The target is a bacterial acylphosphatase.

Target sequence: MADREAHVIVSGRVQGVWFRASTKEAADRVGARGWVRNLPDGRVEALIQGSEEQVRAVIDFMKVGPPGARVEDIQVVWKEPDQVYDSFSITYA

Starting nanobody, numbered sequentially along the chain: EVQLVESGGGLVQTGDSLRLSCAASGSISSSYSAAWFRQAPGKQRELVARVDSSGDAYYADFAKVRFTISRDTAKQTVYLQMSSLRPEDTAVYYCAVAERPILYWGQGTQVTVSS

This is the structural model for those sequences.
């Protein structure tokens, strides 16, 4: 059961560079759950659930980004989970 | 498999400069992102700077004026030039390299800035 949740928004050259796929792969590797999606304004948004260590590992990946990405800003808001996810998915707005 | 080794840390005085190096053993593709993170005693690990595969760099606010990230792709080495060091910069500094989807980490190098 997840005990931490983070809402993350990244800005920059973050769409069309495999960001969502890479974030899902990173989340799956550590066992984090939640979702990641493209926003219409060009940003990428994620909700990440898991232990603090699991959530931070995914956030750390998103701060670096996949090779083709240029992450110019990252916003992180920690909050209480109100829904529990059992996997990490790419979703669509 | 990639292993990262940081070097260049040490004990310095307020106002000094240091250059950290991060050498990768093993083969990395020519297309990777690299970053430096730091973790001070009792604090969470935080991003200092990153550089993308094109060579463009991003800095945390505290590092923007005083630190420069760079890399030498031929040597598979990432650098962090730190100037005007302050006691608040005291931390273990970690190198990270991202080759989708794996984020590789070094073991860290200690930087201690005395007042």
């Amino acid at each position: 059961m997840a005990d931490r949740e983070a809402h993350v928004i990244v800005s920059g050259r973050v769409q069309g560079v495999w960001f969502r796929a890479s974030t899902k792969e990173a989340a799956d590797r550590v066992g984090a759950r939640g979702w990641v999606r493209n926003l219409p304004d060009g940003r990428v948004e994620a909700l990440i659930q898991g232990s603090e260590e699991q959530v931070r590992a995914v956030i750390d990946f998103m701060k670096v980004g996949p090779p083709g990405a240029r992450v110019e800003d990252i916003q992180v808001v920690w909050k209480e989970p109100d829904q529990v996810y059992d996997s990490f998915s790419i979703t669509y707005a | 498999e990639v292993q990262l080794v940081e070097s260049g840390g040490g004990l310095v005085q307020t106002g000094d400069s240091l250059r950290l190096s991060c050498a990768a053993s093993g083969s990395i593709s020519s297309s990777y992102s690299a970053a430096w993170f730091r973790q001070a005693p009792g604090k969470q690990r935080e991003l200092v700077a990153r550089v993308d595969s094109s060579g463009d760099a991003y800095y945390a606010d505290f590092a923007k004026v005083r630190f420069t990230i760079s890399r030498d792709t031929a040597k598979q080495t990432v650098y962090l030039q730190m100037s005007s060091l302050r006691p608040e910069d005291t931390a273990v500094y970690y190198c990270a390299v991202a080759e989708r989807p794996i984020l590789y980490w070094g073991q860290g190098t200690q930087v201690t800035v005395s007042s």

All structures and binding outcomes here are computed predictions, and none has been checked by experiment.

What does D56->I + P101->A do to the starting binder?

Result: The variant comes out ahead in the prediction and becomes the running best. The starting design has no reliably modeled binding position, but now I56 in CDR2 rests against the target's R70, and A101 in CDR3 meets the helical target residues S22 and E25. Isoleucine suits the hydrocarbon stem of arginine, and replacing proline may free the loop to settle, though either substitution could be responsible.

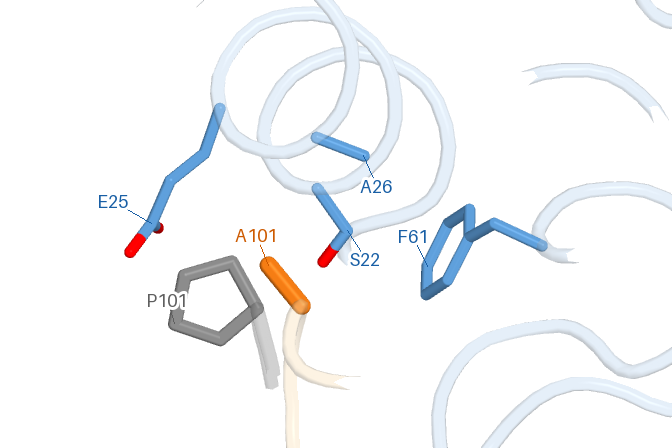
P101->A beside target S22, E25, A26 and F61, with the old side chain gray, the new one orange and target residues blue. These views use one predicted model apiece and draw its polar contacts as dashes; the text follows the consensus of the predictions, so the two can differ.

How does the binder respond to Y58->D + L103->I?

Result: Predicted binding is far worse. In the running best, Y58 in CDR2 lies against target E72 and hydrogen-bonds to its backbone, while L103 in CDR3 nestles against target D60, F61 and V64. The variant has no dependable placement. Aspartate may be repelled by E72, and isoleucine may branch too near the backbone to fit where leucine does.

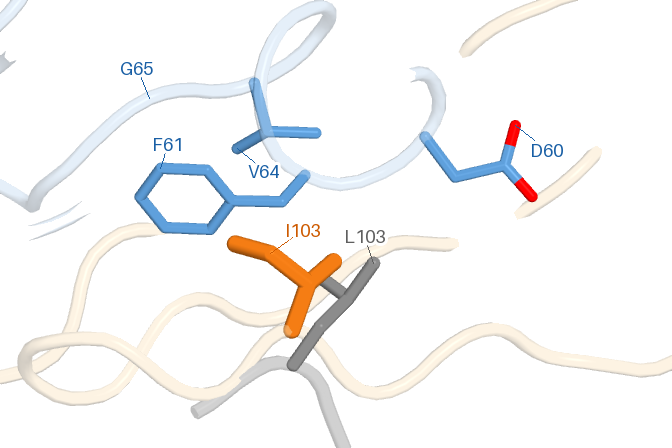
L103->I with target D60, F61, V64 and G65.

What happens with A98->L + I102->F, both in CDR3?

Result: This variant falls far behind in the prediction. Before the change, A98 grazes target V64, G65 and P67, and I102 leans on target R29. Afterward, the model cannot place the binder with confidence. Both side chains grow, so crowding is a plausible cause.

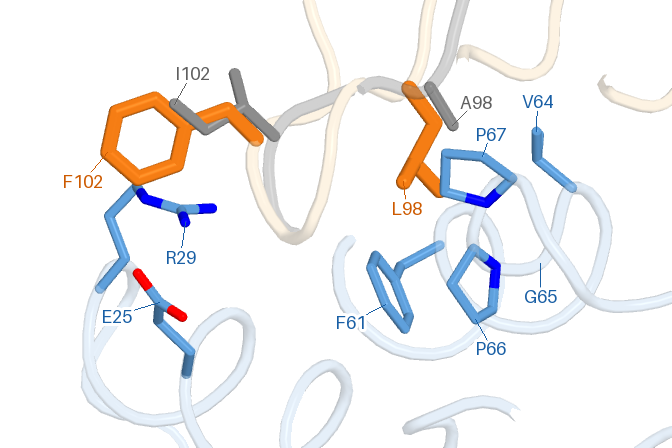
A98->L + I102->F among target E25, R29, F61, V64 and P67.

How does S33->V + L103->V compare with the running best?

Result: It is predicted to bind much worse, and its position becomes uncertain. S33 in CDR1 sits lightly against the target loop from V64 to P67, where valine would add bulk and remove a hydroxyl. At binder position 103, valine may be too short to reach F61 and V64 on the target.

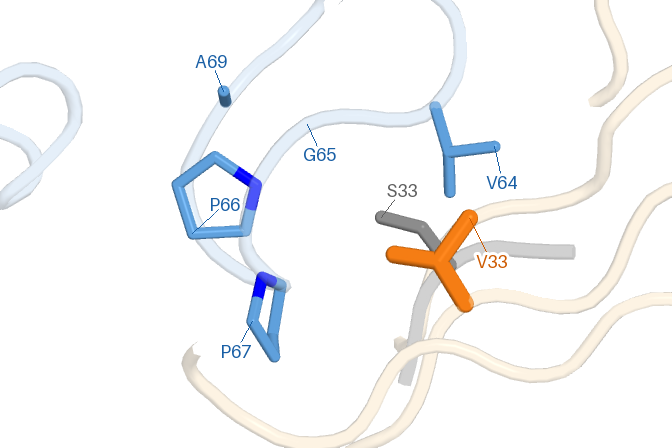
S33->V next to target V64, G65, P66, P67 and A69.

What follows from S53->Q + R100->V?

Result: The prediction is essentially level, so the running best stays. S53 in CDR2 touches target P67 and hydrogen-bonds to its backbone; Q53 bonds to P67 through its own backbone and also meets G68. In CDR3, V100 brushes target S22, F61, P66 and P67 as R100 does, and also skims E25. Both positions appear to allow some variety.

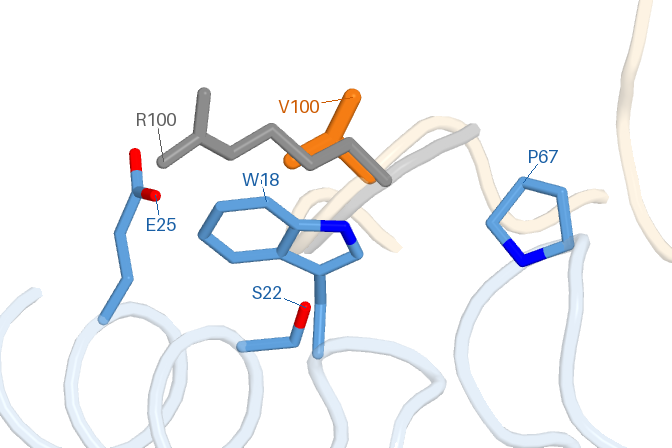
R100->V near target W18, S22, E25 and P67.

Where does S53->E + I56->V leave the design?

Result: Far behind in the prediction, without a credible binding arrangement. Valine may lose some of I56's contact with target R70, and glutamate puts a charge beside the nonpolar ring of target P67. The similarly sized glutamine was tolerated at binder position 53, so length alone is an unlikely explanation.

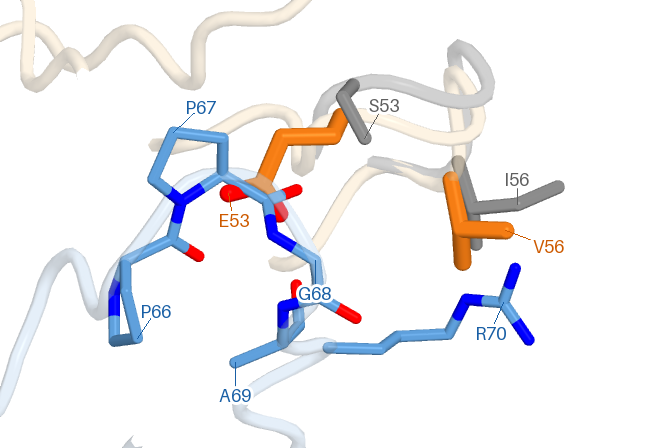
S53->E + I56->V, overlaid on the earlier design's pose, with target P66 through R70.

What is the effect of R100->S + L103->F?

Result: Modeled binding is much worse, and no clear placement emerges. Binder R100 has only glancing contacts and has already been replaced without evident harm. Suspicion therefore leans toward F103, whose rigid ring may not fit leucine's place against target D60, F61 and V64.

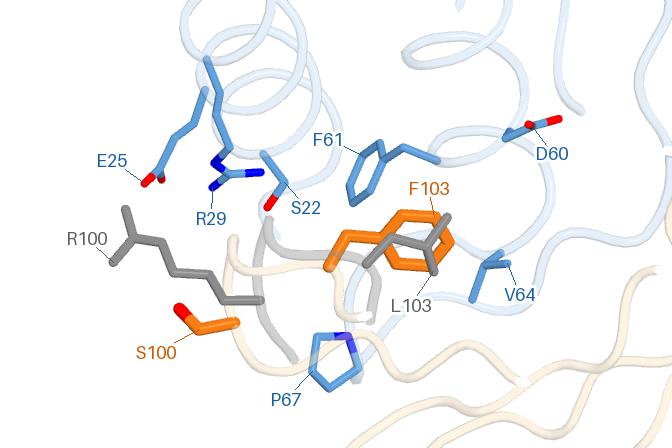
R100->S + L103->F with target S22, E25, D60, F61, V64 and P67.

How does S33->Q + D52->L fare?

Result: The prediction puts it far behind. D52 in CDR2 forms a salt bridge with target R70, which leucine cannot do, and glutamine needs more room than S33 beside the target's V64 to P67 loop. Either could explain why the binder no longer settles into a definite position.

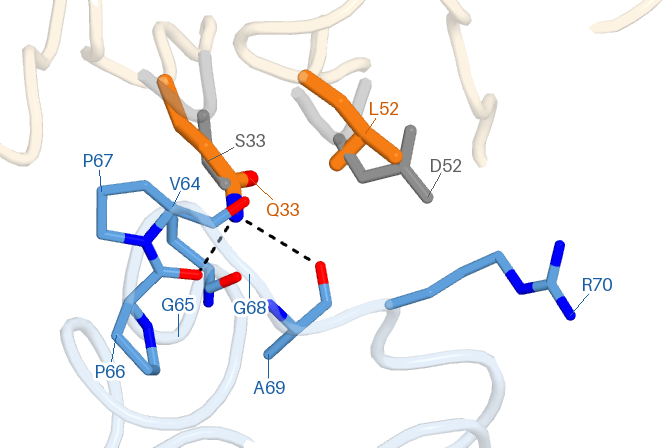
S33->Q + D52->L along the target stretch from V64 to R70.

What does R100->W + I102->D bring?

Result: This pair is predicted to bind far worse, leaving the geometry unresolved. Aspartate might seem a natural partner for target R29, but it gives up I102's nonpolar contact with that residue. Tryptophan also introduces a large ring where R100 only skims the target, so the cause is ambiguous.

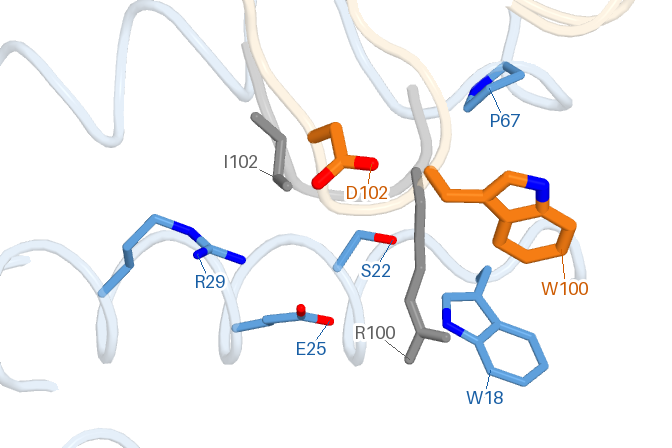
R100->W + I102->D, overlaid on the earlier design's pose, with target W18, S22, E25, R29 and P67.

And what about S33->F + L103->D?

Result: The variant comes out well behind in the prediction, with no trustworthy placement. Phenylalanine may crowd the target loop that S33 lightly contacts. Aspartate trades L103's hydrophobic contact with target F61 and V64 for a negative charge near target D60, probably a poor exchange.

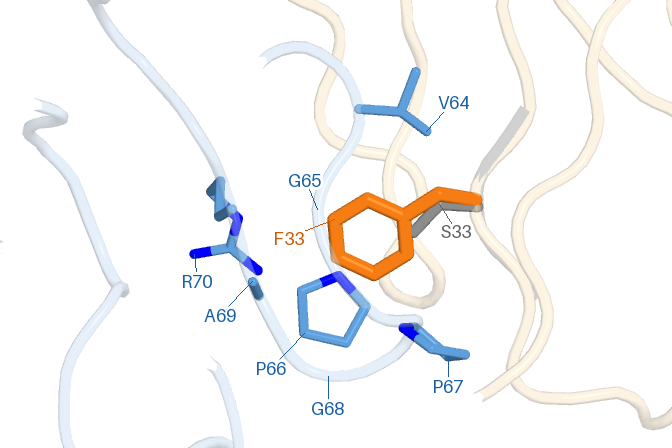
S33->F, overlaid on the earlier design's pose, beside target V64 through R70.

What comes of S54->E + Y58->S, both in CDR2?

Result: The binder is predicted to bind better, and this becomes the running best. S54 has no consistent target contact, whereas E54 forms salt bridges with target R13 and R70. S58 gives up tyrosine's contacts with target E72 and only brushes V71. The new charge pairing is the likelier source of the gain, although it is not tested alone. The tyrosine is evidently dispensable here.

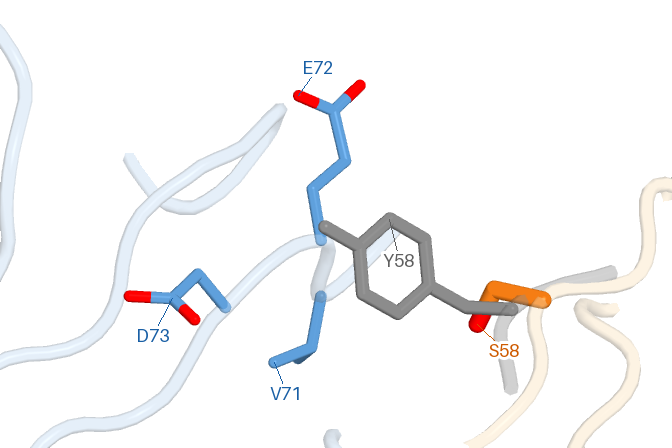
Y58->S beside target V71, E72 and D73.

How does the updated binder take S31->T + R50->S?

Result: Its predicted binding becomes far worse, and its placement doubtful. S31 in CDR1 merely grazes target P67, but R50 in CDR2 lies along target V64, R70 and V71 and hydrogen-bonds to the V71 backbone. Serine cannot span that distance, making the loss of arginine the more likely cause.

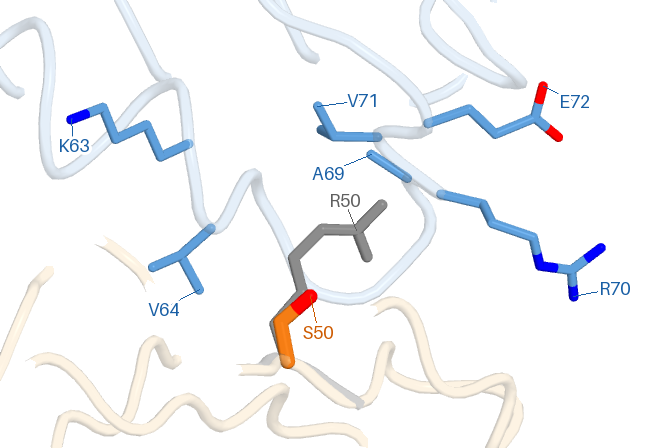
R50->S, overlaid on the earlier design's pose, with target K63, V64, R70 and V71.

What changes with S31->W + D52->W?

Result: The variant comes out behind in the prediction, though it keeps a defined interface. W31 rests on target P67, while W52 touches target A69, R70 and V71 and hydrogen-bonds to the V64 backbone. However, D52's salt bridge with R70 is gone. Binder F37 also loses target K63, binder R50 loses V64, and binder R100 loses the salt bridge to E25 that it has in the running best. The large rings seem to gain local contact at the expense of the wider fit.

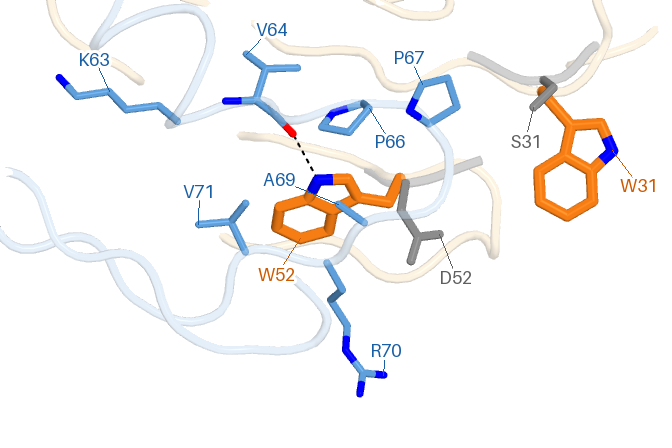
S31->W + D52->W with target V64, P67, A69, R70 and V71.

How does R50->V + I102->E turn out?

Result: Much worse in the prediction, with no convincing bound arrangement. Valine lacks both R50's reach and its side-chain hydrogen-bond donors for target V71. Glutamate replaces I102's nonpolar contact with target R29, and any attraction between the opposite charges is not enough to rescue the pair.

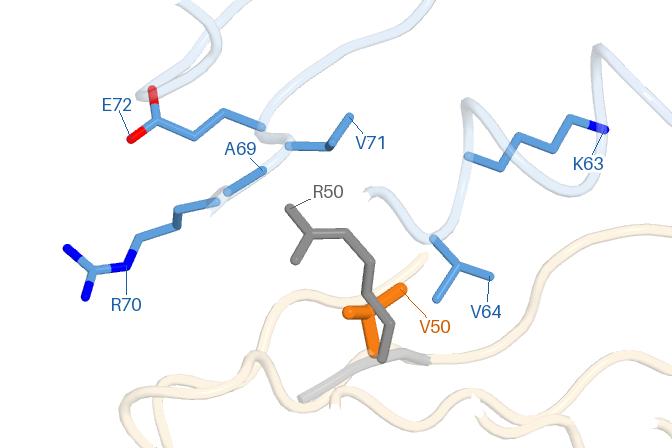
R50->V, overlaid on the earlier design's pose, near target K63, V64, R70 and V71.

What does the model make of I56->N + L103->P?

Result: It predicts far worse binding and cannot settle on a position. Asparagine puts a polar group where I56 leans on target R70. Proline constrains the CDR3 backbone and probably cannot reproduce L103's fit against target D60, F61 and V64.

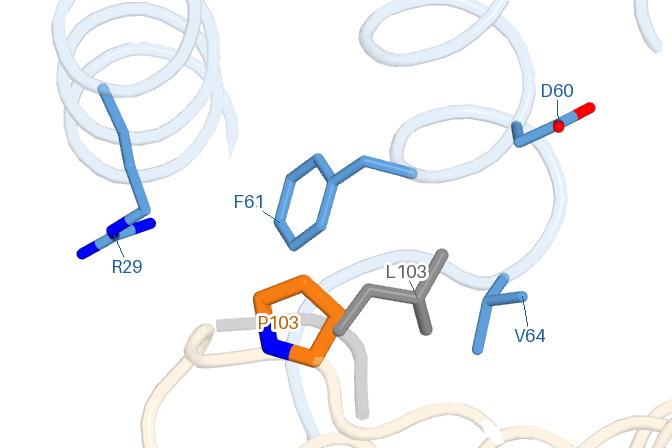
L103->P, overlaid on the earlier design's pose, with target R29, D60, F61 and V64.

Where does A35->L + S58->E land?

Result: It lands far behind in the prediction, and the binder's placement is unreliable. A35 in CDR1 already touches target V64, so leucine may overfill the space. S58 lightly contacts target V71, and glutamate there would bring a negative charge near target E72 and D73.

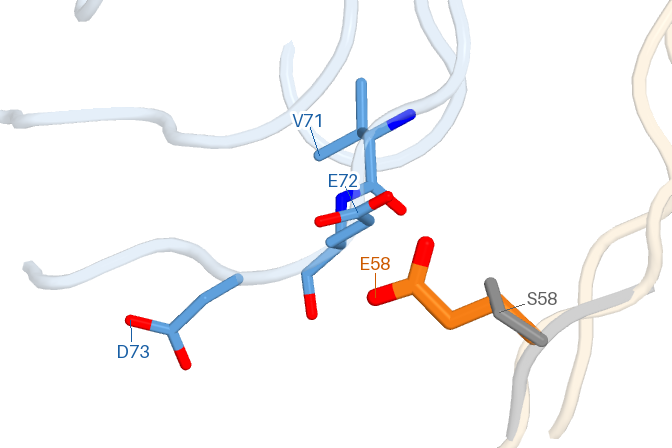
S58->E, overlaid on the earlier design's pose, beside target V71, E72 and D73.

What is the outcome of R100->L + L103->N?

Result: Binding is expected to be far worse, with no stable placement in the model. Leucine cannot keep R100's salt bridge to target E25, and asparagine sets a polar amide against target F61 and V64. The repeated losses when L103 changes suggest that it matters, though each involves a second substitution.

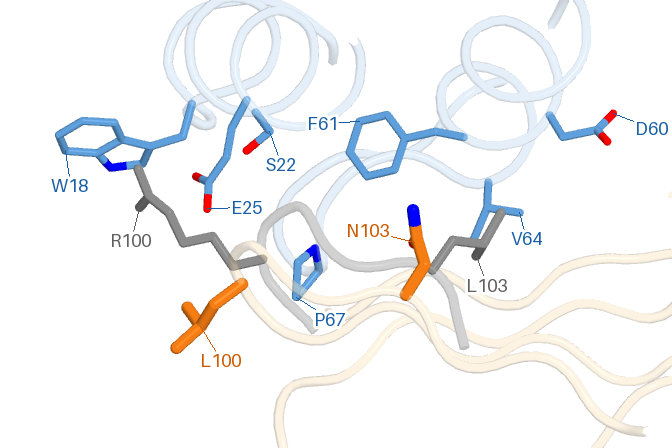
R100->L + L103->N with target S22, E25, D60, F61, V64 and P67.

How does the design do with S31->Y + S53->L?

Result: It comes out ahead in the prediction and becomes the running best. Y31 rests against target P67, which S31 only grazes. L53 keeps contact with P67 but loses the hydrogen bonds made at that position. Elsewhere, binder A98 closes onto target V64, while binder R100 loses its salt bridge to E25. Surrounding the proline ring with aromatic and aliphatic surface plausibly outweighs the lost polar contacts.

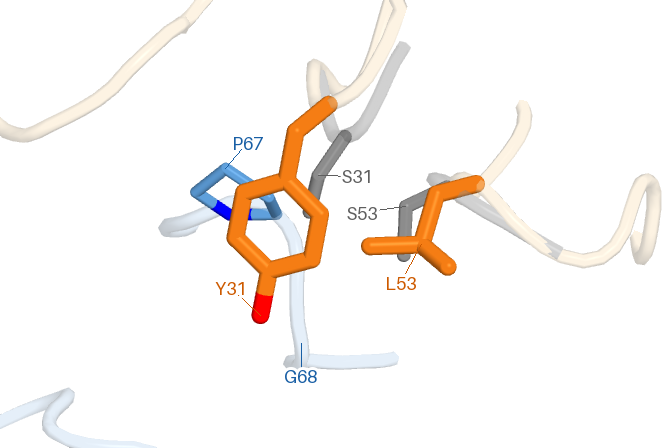
S31->Y + S53->L beside target P67 and G68.

The best design overall carries S31->Y + S53->L + S54->E + D56->I + Y58->S + P101->A. It has a confidently modeled interface and is predicted to bind far better than the start.

Final sequence: EVQLVESGGGLVQTGDSLRLSCAASGSISSYYSAAWFRQAPGKQRELVARVDLEGIASYADFAKVRFTISRDTAKQTVYLQMSSLRPEDTAVYYCAVAERAILYWGQGTQVTVSS

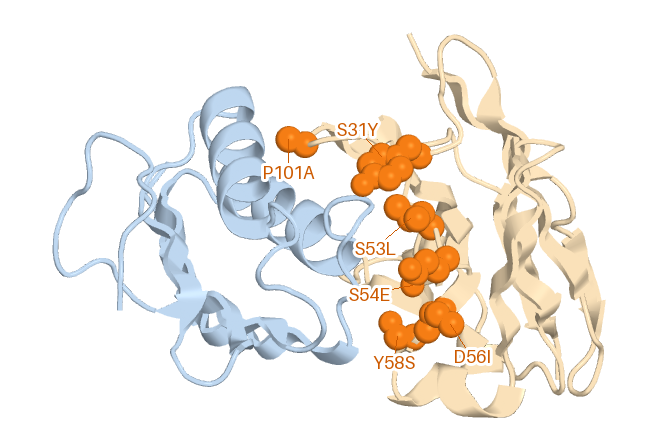
The whole final complex, with the target pale blue, the binder pale orange and side chains that differ from the start as orange spheres.

The predictions favor a binder that covers the target's D60 to V64 helical patch with closely fitting nonpolar side chains. Binder L103 meets D60, F61 and V64, and the small A35 and A98 sit against V64. The framework helps, with F37 against D60, K63 and V64, L47 against K63, W105 against D60, and Q44 hydrogen-bonded to R56. On the target's other contacted helix, binder A101 fits by S22 and E25, and I102 leans on R29.

Along the neighboring target loop, the predictions favor binder Y31 and L53 around P67, and a small S33 hydrogen-bonded to the G65 backbone. Target R13 and R70 pair with the acidic D52 and E54 of the binder, while I56 supplies nonpolar contact to R70. The binder's long R50 and short S58 both hydrogen-bond to the backbone of target V71.

The predictions argue against replacing binder L103, shortening R50 or I56, removing the acid at 52, enlarging 33, 35 or 98, and putting acids at 53, 58 or 102. Because every substitution is tested with a partner, these cautions are inferences, best supported where several replacements at one position fare poorly.